# Nanobody substitutions against a bacterial lipoyl-binding domain-containing protein

Our target is a lipoyl-binding domain-containing protein from bacteria.

Target sequence: MFRVPGNPQIYFNENDCWAYVIGNRARIGVTDFVQQNLSDILYFTPPEIGAEIDQFGEVGEIESSKSVFELISPVTGKVISVNKTLEQKPELINENPYESGWVAEIELTDFESDKELLIGFDKYFEIIKKKVEDLNG

Starting nanobody, numbered sequentially along the chain: QVQLVESGGGLVQPGRSLRLSCAASGYTISGYLMAWYRQAPGKQRELVASIIIPEFTSYADSVKGRFTISRDNGKNTVYLQMNSLKPEDTAVYYCNVVIKNYWGQGTQVTVSS

Structure prediction before any mutation:
């Protein structure tokens, strides 16, 4: 008898980072808004595995030819892995920011509190539409 | 040259199904937030469905349980499966790359007895 793991959920913070939560773990990354604005991504500087990260703490950096983006963690927890493929292929963040372009995996330690400050998909969609409209005019 | 081309619309009877396709060219849509909108005559364009990845989709209340958005990144295409069609679903349906504000030409869906 298989028990399906907890239902997957995606959350966002206002710093355009996402957390894909399953059970007591989350993968994190940046949205397509971030990678579009940075243009070609050249480097990812990961957090240390084992690091304790607070919600809204820095969890690595993405560098493009134009600028540097600090990833701001949507969640509190311990870094248990990083996406090592990004060492050689940081452009995966441009090409597939929500799947193969994930950056770190966090073992959650305070998610019920964190969740209260996070944004669901529908609300994030409204926010990103507004950001796109403001940039264009 | 970026182009979004919707297809699959037509005239159908109530209760029937249609599958809309949105094929992108000149632009890779993998990993982008994609949406379907519709516009009925005399009404404002409204959001119908959106997708980030297959696990994360959203729907307007009026279509939940009847419509399914999906994507095939290998074909650079987004789909809208429309089941149990109603006359109220009559509209031009548009595909959209949300962060770039790219729109297709639209495909007409008419649900009429």
């Amino acid at each position: 008898m298989f028990r399906v793991p907890g239902n997957p959920q995606i959350y966002f913070n206002e710093n355009d980072c996402w957390a894909y939560v399953i059970g007591n773990r989350a993968r994190i990354g940046v949205t397509d808004f971030v990678q579009q604005n940075l243009s070609d991504i050249l480097y990812f500087t990961p957090p240390e595995i084992g690091a304790e990260i607070d919600q809204f703490g820095e969890v690595g950096e993405i560098e493009s030819s134009k600028s540097v983006f600090e990833l701001i963690s949507p969640v509190t927890g311990k870094v248990i892995s990083v996406n090592k493929t990004l060492e050689q292929k940081p452009e995966l963040i441009n090409e597939n920011p929500y799947e193969s372009g994930w950056v770190a995996e966090i073992e959650l330690t305070d998610f019920e509190s964190d969740k209260e400050l996070l944004i669901g998909f529908d609300k994030y969609f409204e926010i990103i539409k507004k950001k796109v409209e403001d940039l264009n005019g | 040259q970026v182009q979004l081309v919707e297809s699959g619309g037509g005239l159908v009877q109530p209760g029937r199904s249609l599958r809309l396709s949105c094929a992108a060219s000149g632009y890779t849509i993998s990993g982008y937030l994609m949406a379907w909108y519709r516009q009925a005559p005399g009404k404002q364009r409204e959001l119908v469905a959106s997708i980030i990845i297959p696990e994360f989709t959203s729907y307007a209340d009026s279509v939940k349980g009847r419509f399914t958005i999906s994507r095939d990144n290998g074909k650079n295409t987004v789909y809208l499966q429309m089941n149990s069609l109603k006359p109220e679903d009559t509209a031009v349906y548009y595909c959209n790359v949300v962060i770039k504000n790219y729109w297709g030409q639209g495909t007409q869906v008419t649900v009429s007895s």

Every structure and every shift in binding here comes from computation, and none has been checked by experiment.

## Trial 1: S30L, I51M and F56L

We begin with S30L, I51M and F56L, and predicted binding is much weaker than for the starting design. In the binder's CDR1, Ser30 hydrogen-bonds to the backbone of target Glu95, which a leucine side chain cannot do. In CDR2, Ile51 only grazes the target, while Phe56 covers target Pro8, Gln9, Ile10 and Tyr20. The variant has no reliable pose, so we cannot tell which loss matters.

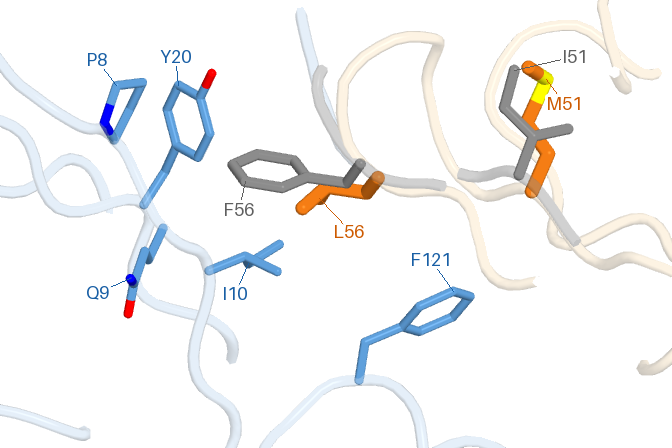
F56L and I51M near target Pro8, Ile10, Tyr20 and Phe121, with old side chains gray, new ones orange and target residues blue. The close-ups each come from a single predicted structure, whose polar contacts are dashed; the text counts only contacts that most of the models share.

## Trial 2: I51Y, I52S and E55M

Next come I51Y, I52S and E55M, all in CDR2. The predicted effect is strongly negative. Binder residues 51 and 55 hardly reach the target, but Ile52 rests against target Tyr98 and Phe121. A small, polar serine might leave those rings uncovered, although the new complex is too uncertain to show it.

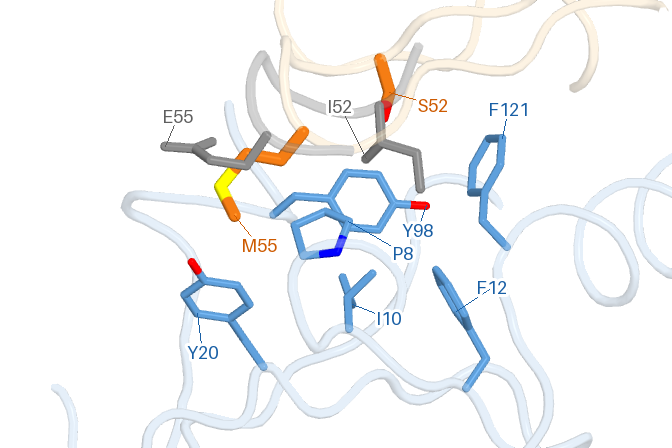
E55M and I52S with target Ile10, Phe12, Tyr20, Tyr98 and Phe121.

## Trial 3: G31N and L33Y

With G31N and L33Y in CDR1, the modelled interaction gets far weaker. Binder Gly31 skims target Asp32 and the loop around Pro97, and Leu33 leans on target Phe121 and Phe125. Both replacements add bulk, so crowding is plausible, but no dependable pose emerges.

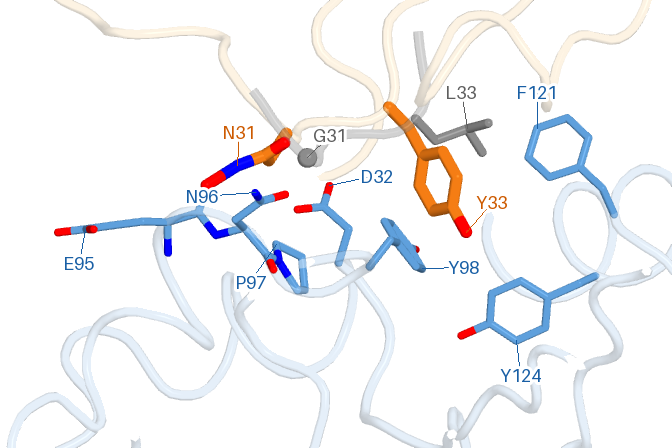
L33Y and G31N beside target Asp32, Glu95, Pro97, Tyr98 and Phe121.

## Trial 4: I99R and K100T

Moving to CDR3, we try I99R and K100T, and predicted binding is again much weaker. Binder Ile99 sits against target Asp32, Phe33 and Gln36, and Lys100 hydrogen-bonds to that glutamine. Arginine could in principle pair with the aspartate, yet it may be too long for this site. The variant cannot be placed with confidence.

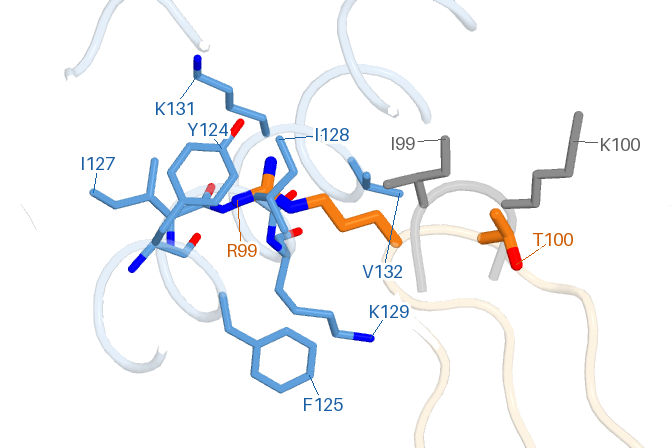
I99R and K100T laid onto the earlier pose, with target Phe125, Ile128, Lys129 and Val132.

## Trial 5: F56Y and I99K

Pairing F56Y with I99K has a large negative predicted effect. Tyrosine adds a hydroxyl to the binder ring lying by target Pro8 and Ile10, and lysine brings a long, charged chain toward target Phe33. Either could be costly, and without a trustworthy pose we cannot separate them.

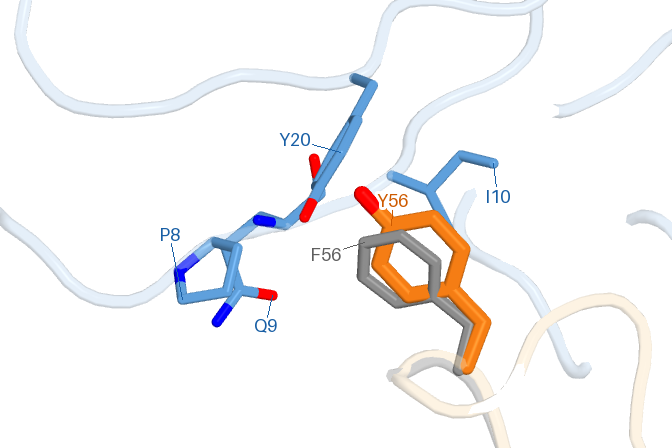
F56Y laid onto the earlier pose, beside target Pro8, Gln9, Ile10 and Tyr20.

## Trial 6: I52R and P54I

I52R and P54I together make the modelled interaction much weaker. Arginine puts a charge where binder Ile52 meets target Tyr98 and Phe121. Binder Pro54 has no lasting contact, though its rigid ring may help shape CDR2. These remain guesses, since the binding geometry is unresolved.

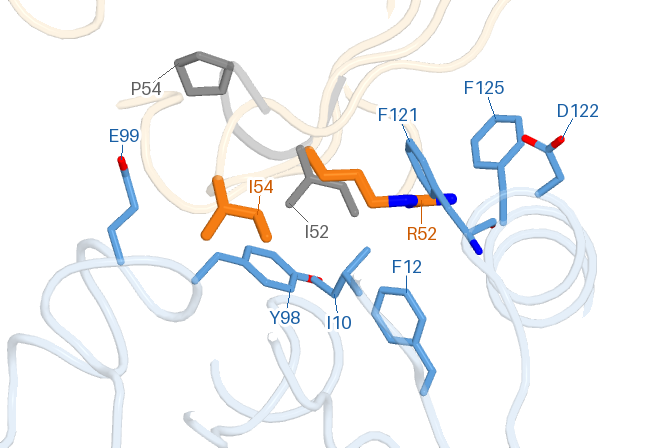
I52R and P54I laid onto the earlier pose, near target Ile10, Tyr98, Glu99 and Phe121.

## Trial 7: G31S, I52R and T57M

Now I52R appears alongside G31S and T57M, and predicted binding is far weaker. Binder Gly31 and Thr57 make only glancing contacts, and again there is no reliable pose. Every variant replacing Ile52 has fared poorly, which suggests that the target's aromatic rings favor a hydrophobic partner, though that change is never made alone.

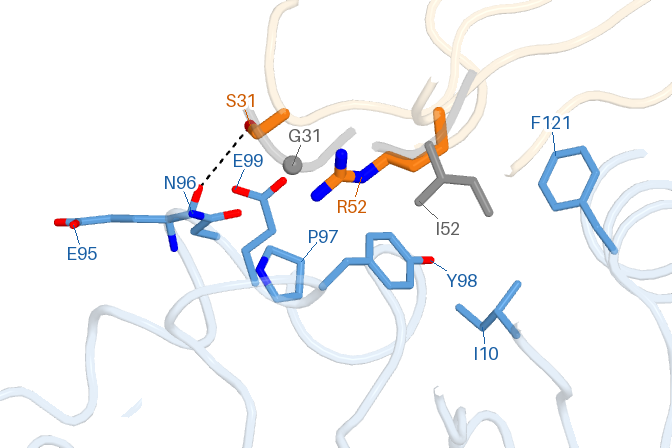
I52R and G31S with target Glu95, Pro97, Tyr98 and Phe121.

## Trial 8: S50T and F56I

For S50T and F56I, both in CDR2, the predicted effect is positive. Binder Ser50 only brushes target Phe121, whereas threonine, with its extra methyl group, lies against both Phe121 and Phe125. Binder Ile56 keeps target Pro8, Ile10 and Tyr20, gives up Gln9 and reaches Phe121. Fuller coverage of the phenylalanines probably helps. Both substitutions carry forward into the current lead.

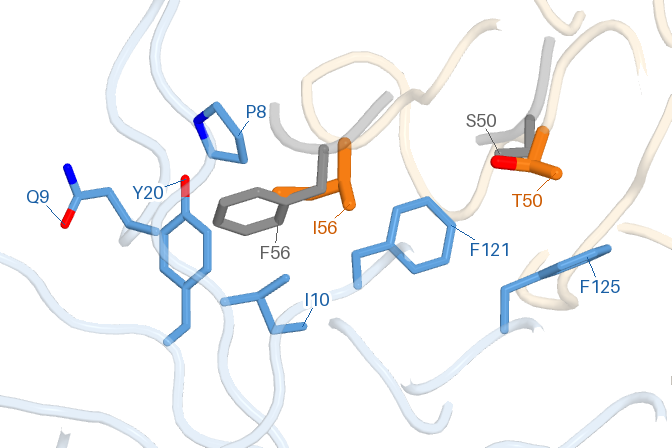
F56I and S50T with target Pro8, Ile10, Tyr20, Phe121 and Phe125.

## Trial 9: I56Q and I99L

On that lead we try I56Q and I99L, and the modelled interaction gets much weaker, with no convincing pose. Glutamine brings a polar amide to the largely hydrophobic patch of target Pro8, Ile10, Tyr20 and Phe121. Leucine shifts the branch point of binder residue 99, which fits against target Asp32, Phe33 and Gln36. Polarity or shape could be responsible.

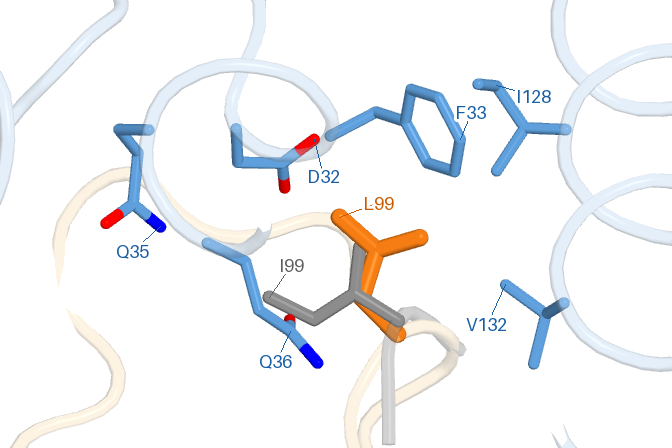
I99L among target Asp32, Phe33, Gln36, Ile128 and Val132.

## Trial 10: L33I, I53L and K100L

With L33I, I53L and K100L, one in each CDR, predicted binding is much stronger. Binder Ile33 keeps the backbone hydrogen bond to target Asp32 and the contacts with Phe121 and Phe125, and now also nestles against Asp32 and Tyr98. Binder Leu53 still touches target Glu99. Leu100 stays against target Gln36 but loses lysine's hydrogen bond.

Elsewhere, binder Tyr32 gains a hydrogen bond to target Gln36 while letting go of Gln35, Asn94 and Pro97. Binder Glu55 bonds to target Tyr20, and Val98 reaches target Lys129. A snugger fit at position 33 is an appealing explanation, but the credit is shared. All three substitutions join the current lead.

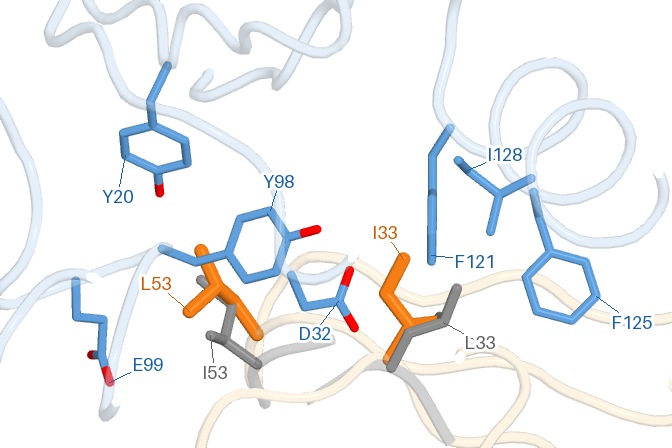
L33I and I53L with target Asp32, Tyr98, Glu99, Phe121 and Phe125.

## Trial 11: Y27F and I99S

Under Y27F and I99S, the modelled interaction gets stronger. In CDR1, removing the hydroxyl of Tyr27 costs a hydrogen bond to target Gln36. In CDR3, Ile99 lies against target Asp32, Phe33, Gln36 and Ile128, while the smaller serine hydrogen-bonds to Asp32 and the Phe33 backbone. A short polar group may suit this spot better than the longer chains tried earlier.

Binder Gly31 also gains a backbone hydrogen bond to target Gln35, while binder Ile52 and Val98 reach target Phe12 and Ile128, respectively. We keep both substitutions in the current lead.

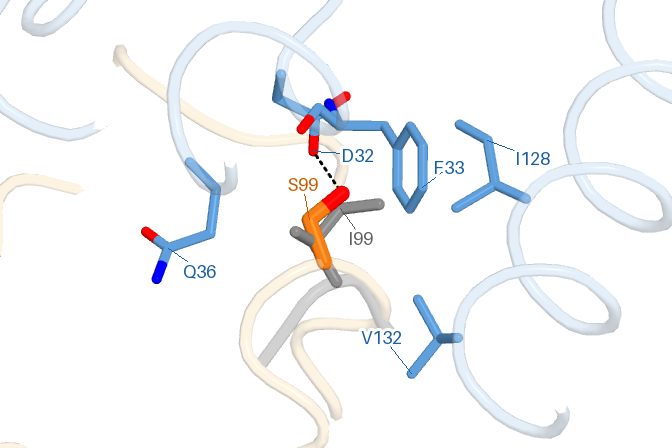
I99S with target Asp32, Phe33, Gln36, Ile128 and Val132.

## Trial 12: S30Y, G31D and I51L

The predicted effect of S30Y, G31D and I51L is strongly negative, and the pose becomes uncertain. In the current lead, Ser30 and Gly31 both hydrogen-bond to the backbone of target Glu95, while Ile51 is peripheral. Larger residues may disrupt that close approach, and aspartate adds negative charge near an acidic target loop.

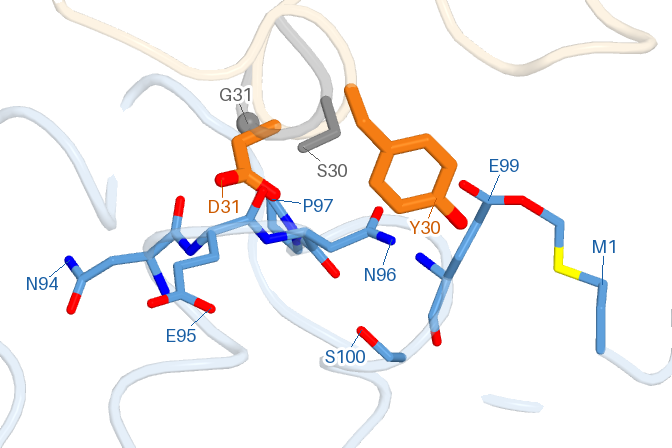
G31D and S30Y laid onto the earlier pose, near target Asn94, Glu95, Asn96 and Pro97.

## Trial 13: G31K and P54E

G31K with P54E leaves predicted binding far weaker. Binder Pro54 now rests on target Arg3, and Gly31 bonds to target Glu95 and Gln35. Both new charges look complementary, yet no credible pose results. Asparagine, serine, aspartate and lysine at 31 have all appeared in poor variants, so there may be little room for any side chain.

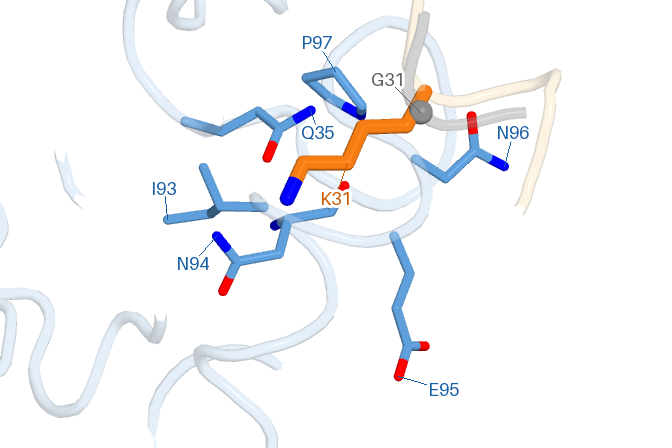
G31K laid onto the earlier pose, with target Gln35, Asn94, Glu95 and Pro97.

## Trial 14: I33P and T50S

When we introduce I33P and T50S, predicted binding is weaker. Binder Pro33 touches the same target residues as isoleucine, but it has no backbone NH, and the hydrogen bond to target Asp32 disappears. Binder Ser50 keeps target Phe121 but loses Phe125. Binder Ser58 also slips from Phe121, and Ser99 loses its packing against target Asp32 and its bond to the Phe33 backbone. Both substitutions may loosen the fit.

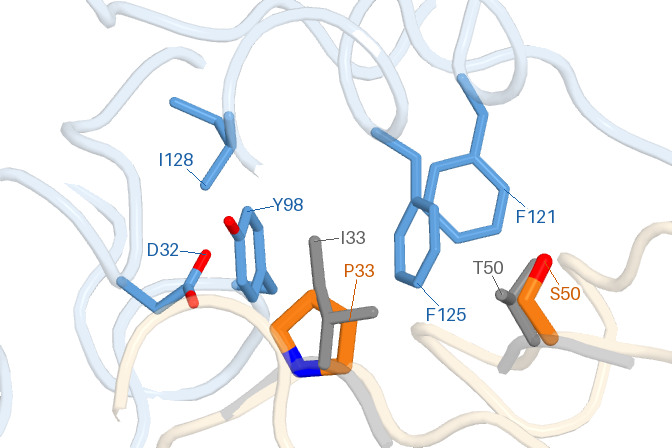
I33P and T50S with target Asp32, Tyr98, Phe121 and Phe125.

## Trial 15: I51L, L53I and L100T

I51L, L53I and L100T have a large negative predicted effect. Binder residue 51 loses its faint contact with target Phe121. Residue 53 still meets target Tyr98 and Glu99, so its contacts explain little. The shorter Thr100 only grazes target Gln36 and Val132.

Binder Tyr32 loses its bond to Gln36, and both Ile33 and Ala35 leave target Phe125. Target Glu99 gains a salt bridge with framework Arg71, but also sits near the like charge of binder Glu55. The nanobody seems to shift at the expense of its hydrophobic core contacts.

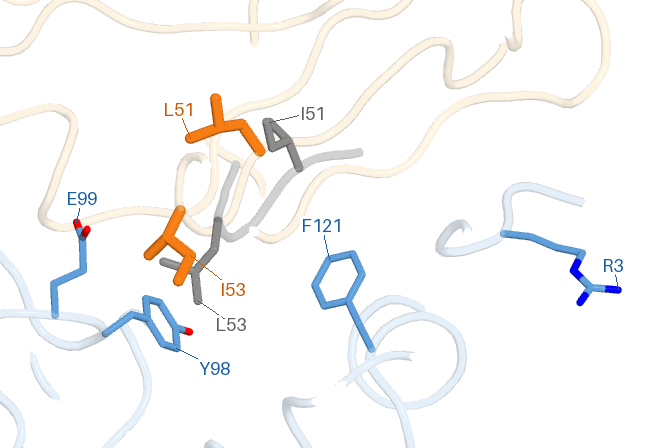
L53I and I51L with target Arg3, Tyr98, Glu99 and Phe121.

## Trial 16: I33T, L53F and L100Q

With I33T, L53F and L100Q, the modelled interaction gets much weaker. Threonine offers less hydrophobic surface to target Tyr98, Phe121 and Phe125. Phenylalanine adds bulk by target Glu99, and glutamine puts a polar group where leucine meets target Gln36. Lacking a reliable pose, we cannot apportion the loss.

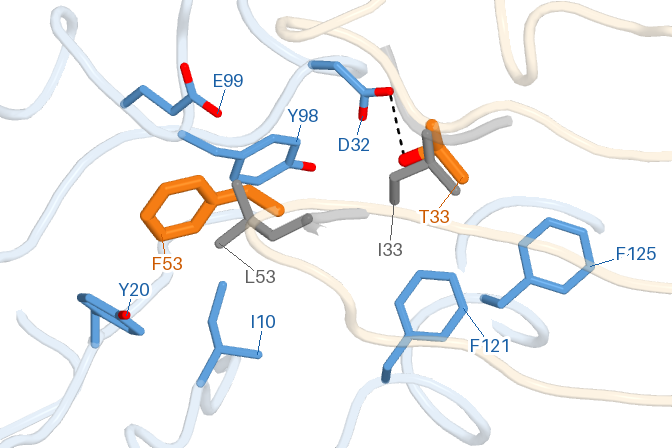
I33T and L53F with target Asp32, Tyr98, Glu99, Phe121 and Phe125.

## What this target wants from a binder

The best design comes from trial 11 and carries Y27F, L33I, S50T, I53L, F56I, I99S and K100L. Its modelled interface is confident, and its predicted binding is much stronger than at the start.

Final sequence: QVQLVESGGGLVQPGRSLRLSCAASGFTISGYIMAWYRQAPGKQRELVATIILPEITSYADSVKGRFTISRDNGKNTVYLQMNSLKPEDTAVYYCNVVSLNYWGQGTQVTVSS

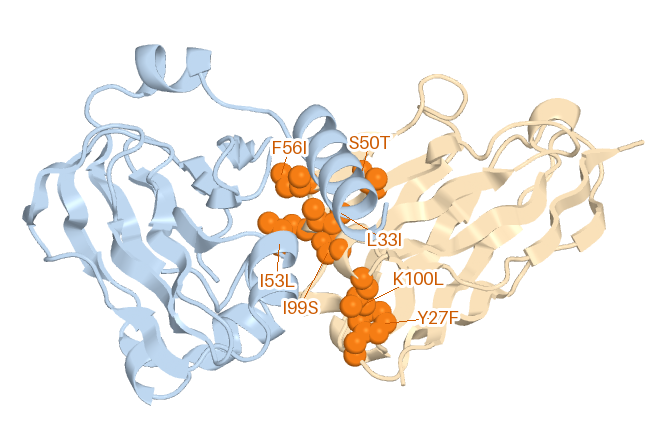
The whole final complex, with the target pale blue, the binder pale orange and side chains that differ from the start as orange spheres.

The predictions favor compact, branched side chains over the target's hydrophobic surface, centered on helical Phe121 and Phe125 and extending to Tyr98 and Ile10. Binder Ile33, Thr50, Ile52 and Ile56 provide that cover, supported by Ala35, Leu47 and Val98. Leucines at binder positions 53 and 100 lie against target Glu99 and Gln36.

Around this core, they favor short, well-placed hydrogen bonds. Binder Ser30 and Gly31 hold the target's Glu95 backbone, Tyr32 meets target Gln36, and Ser58 meets target Asp122. Binder Ser99 and the backbone of Ile33 both engage target Asp32, while Glu55 pairs with target Arg3 and Tyr20.

They disfavor any side chain at binder position 31, proline at 33, polar or charged residues at 52, and long, charged ones at 99. Shape appears to count as much as hydrophobicity, since leucine and isoleucine often feature in very different outcomes. Every trial combines substitutions, so each of these preferences remains an inference.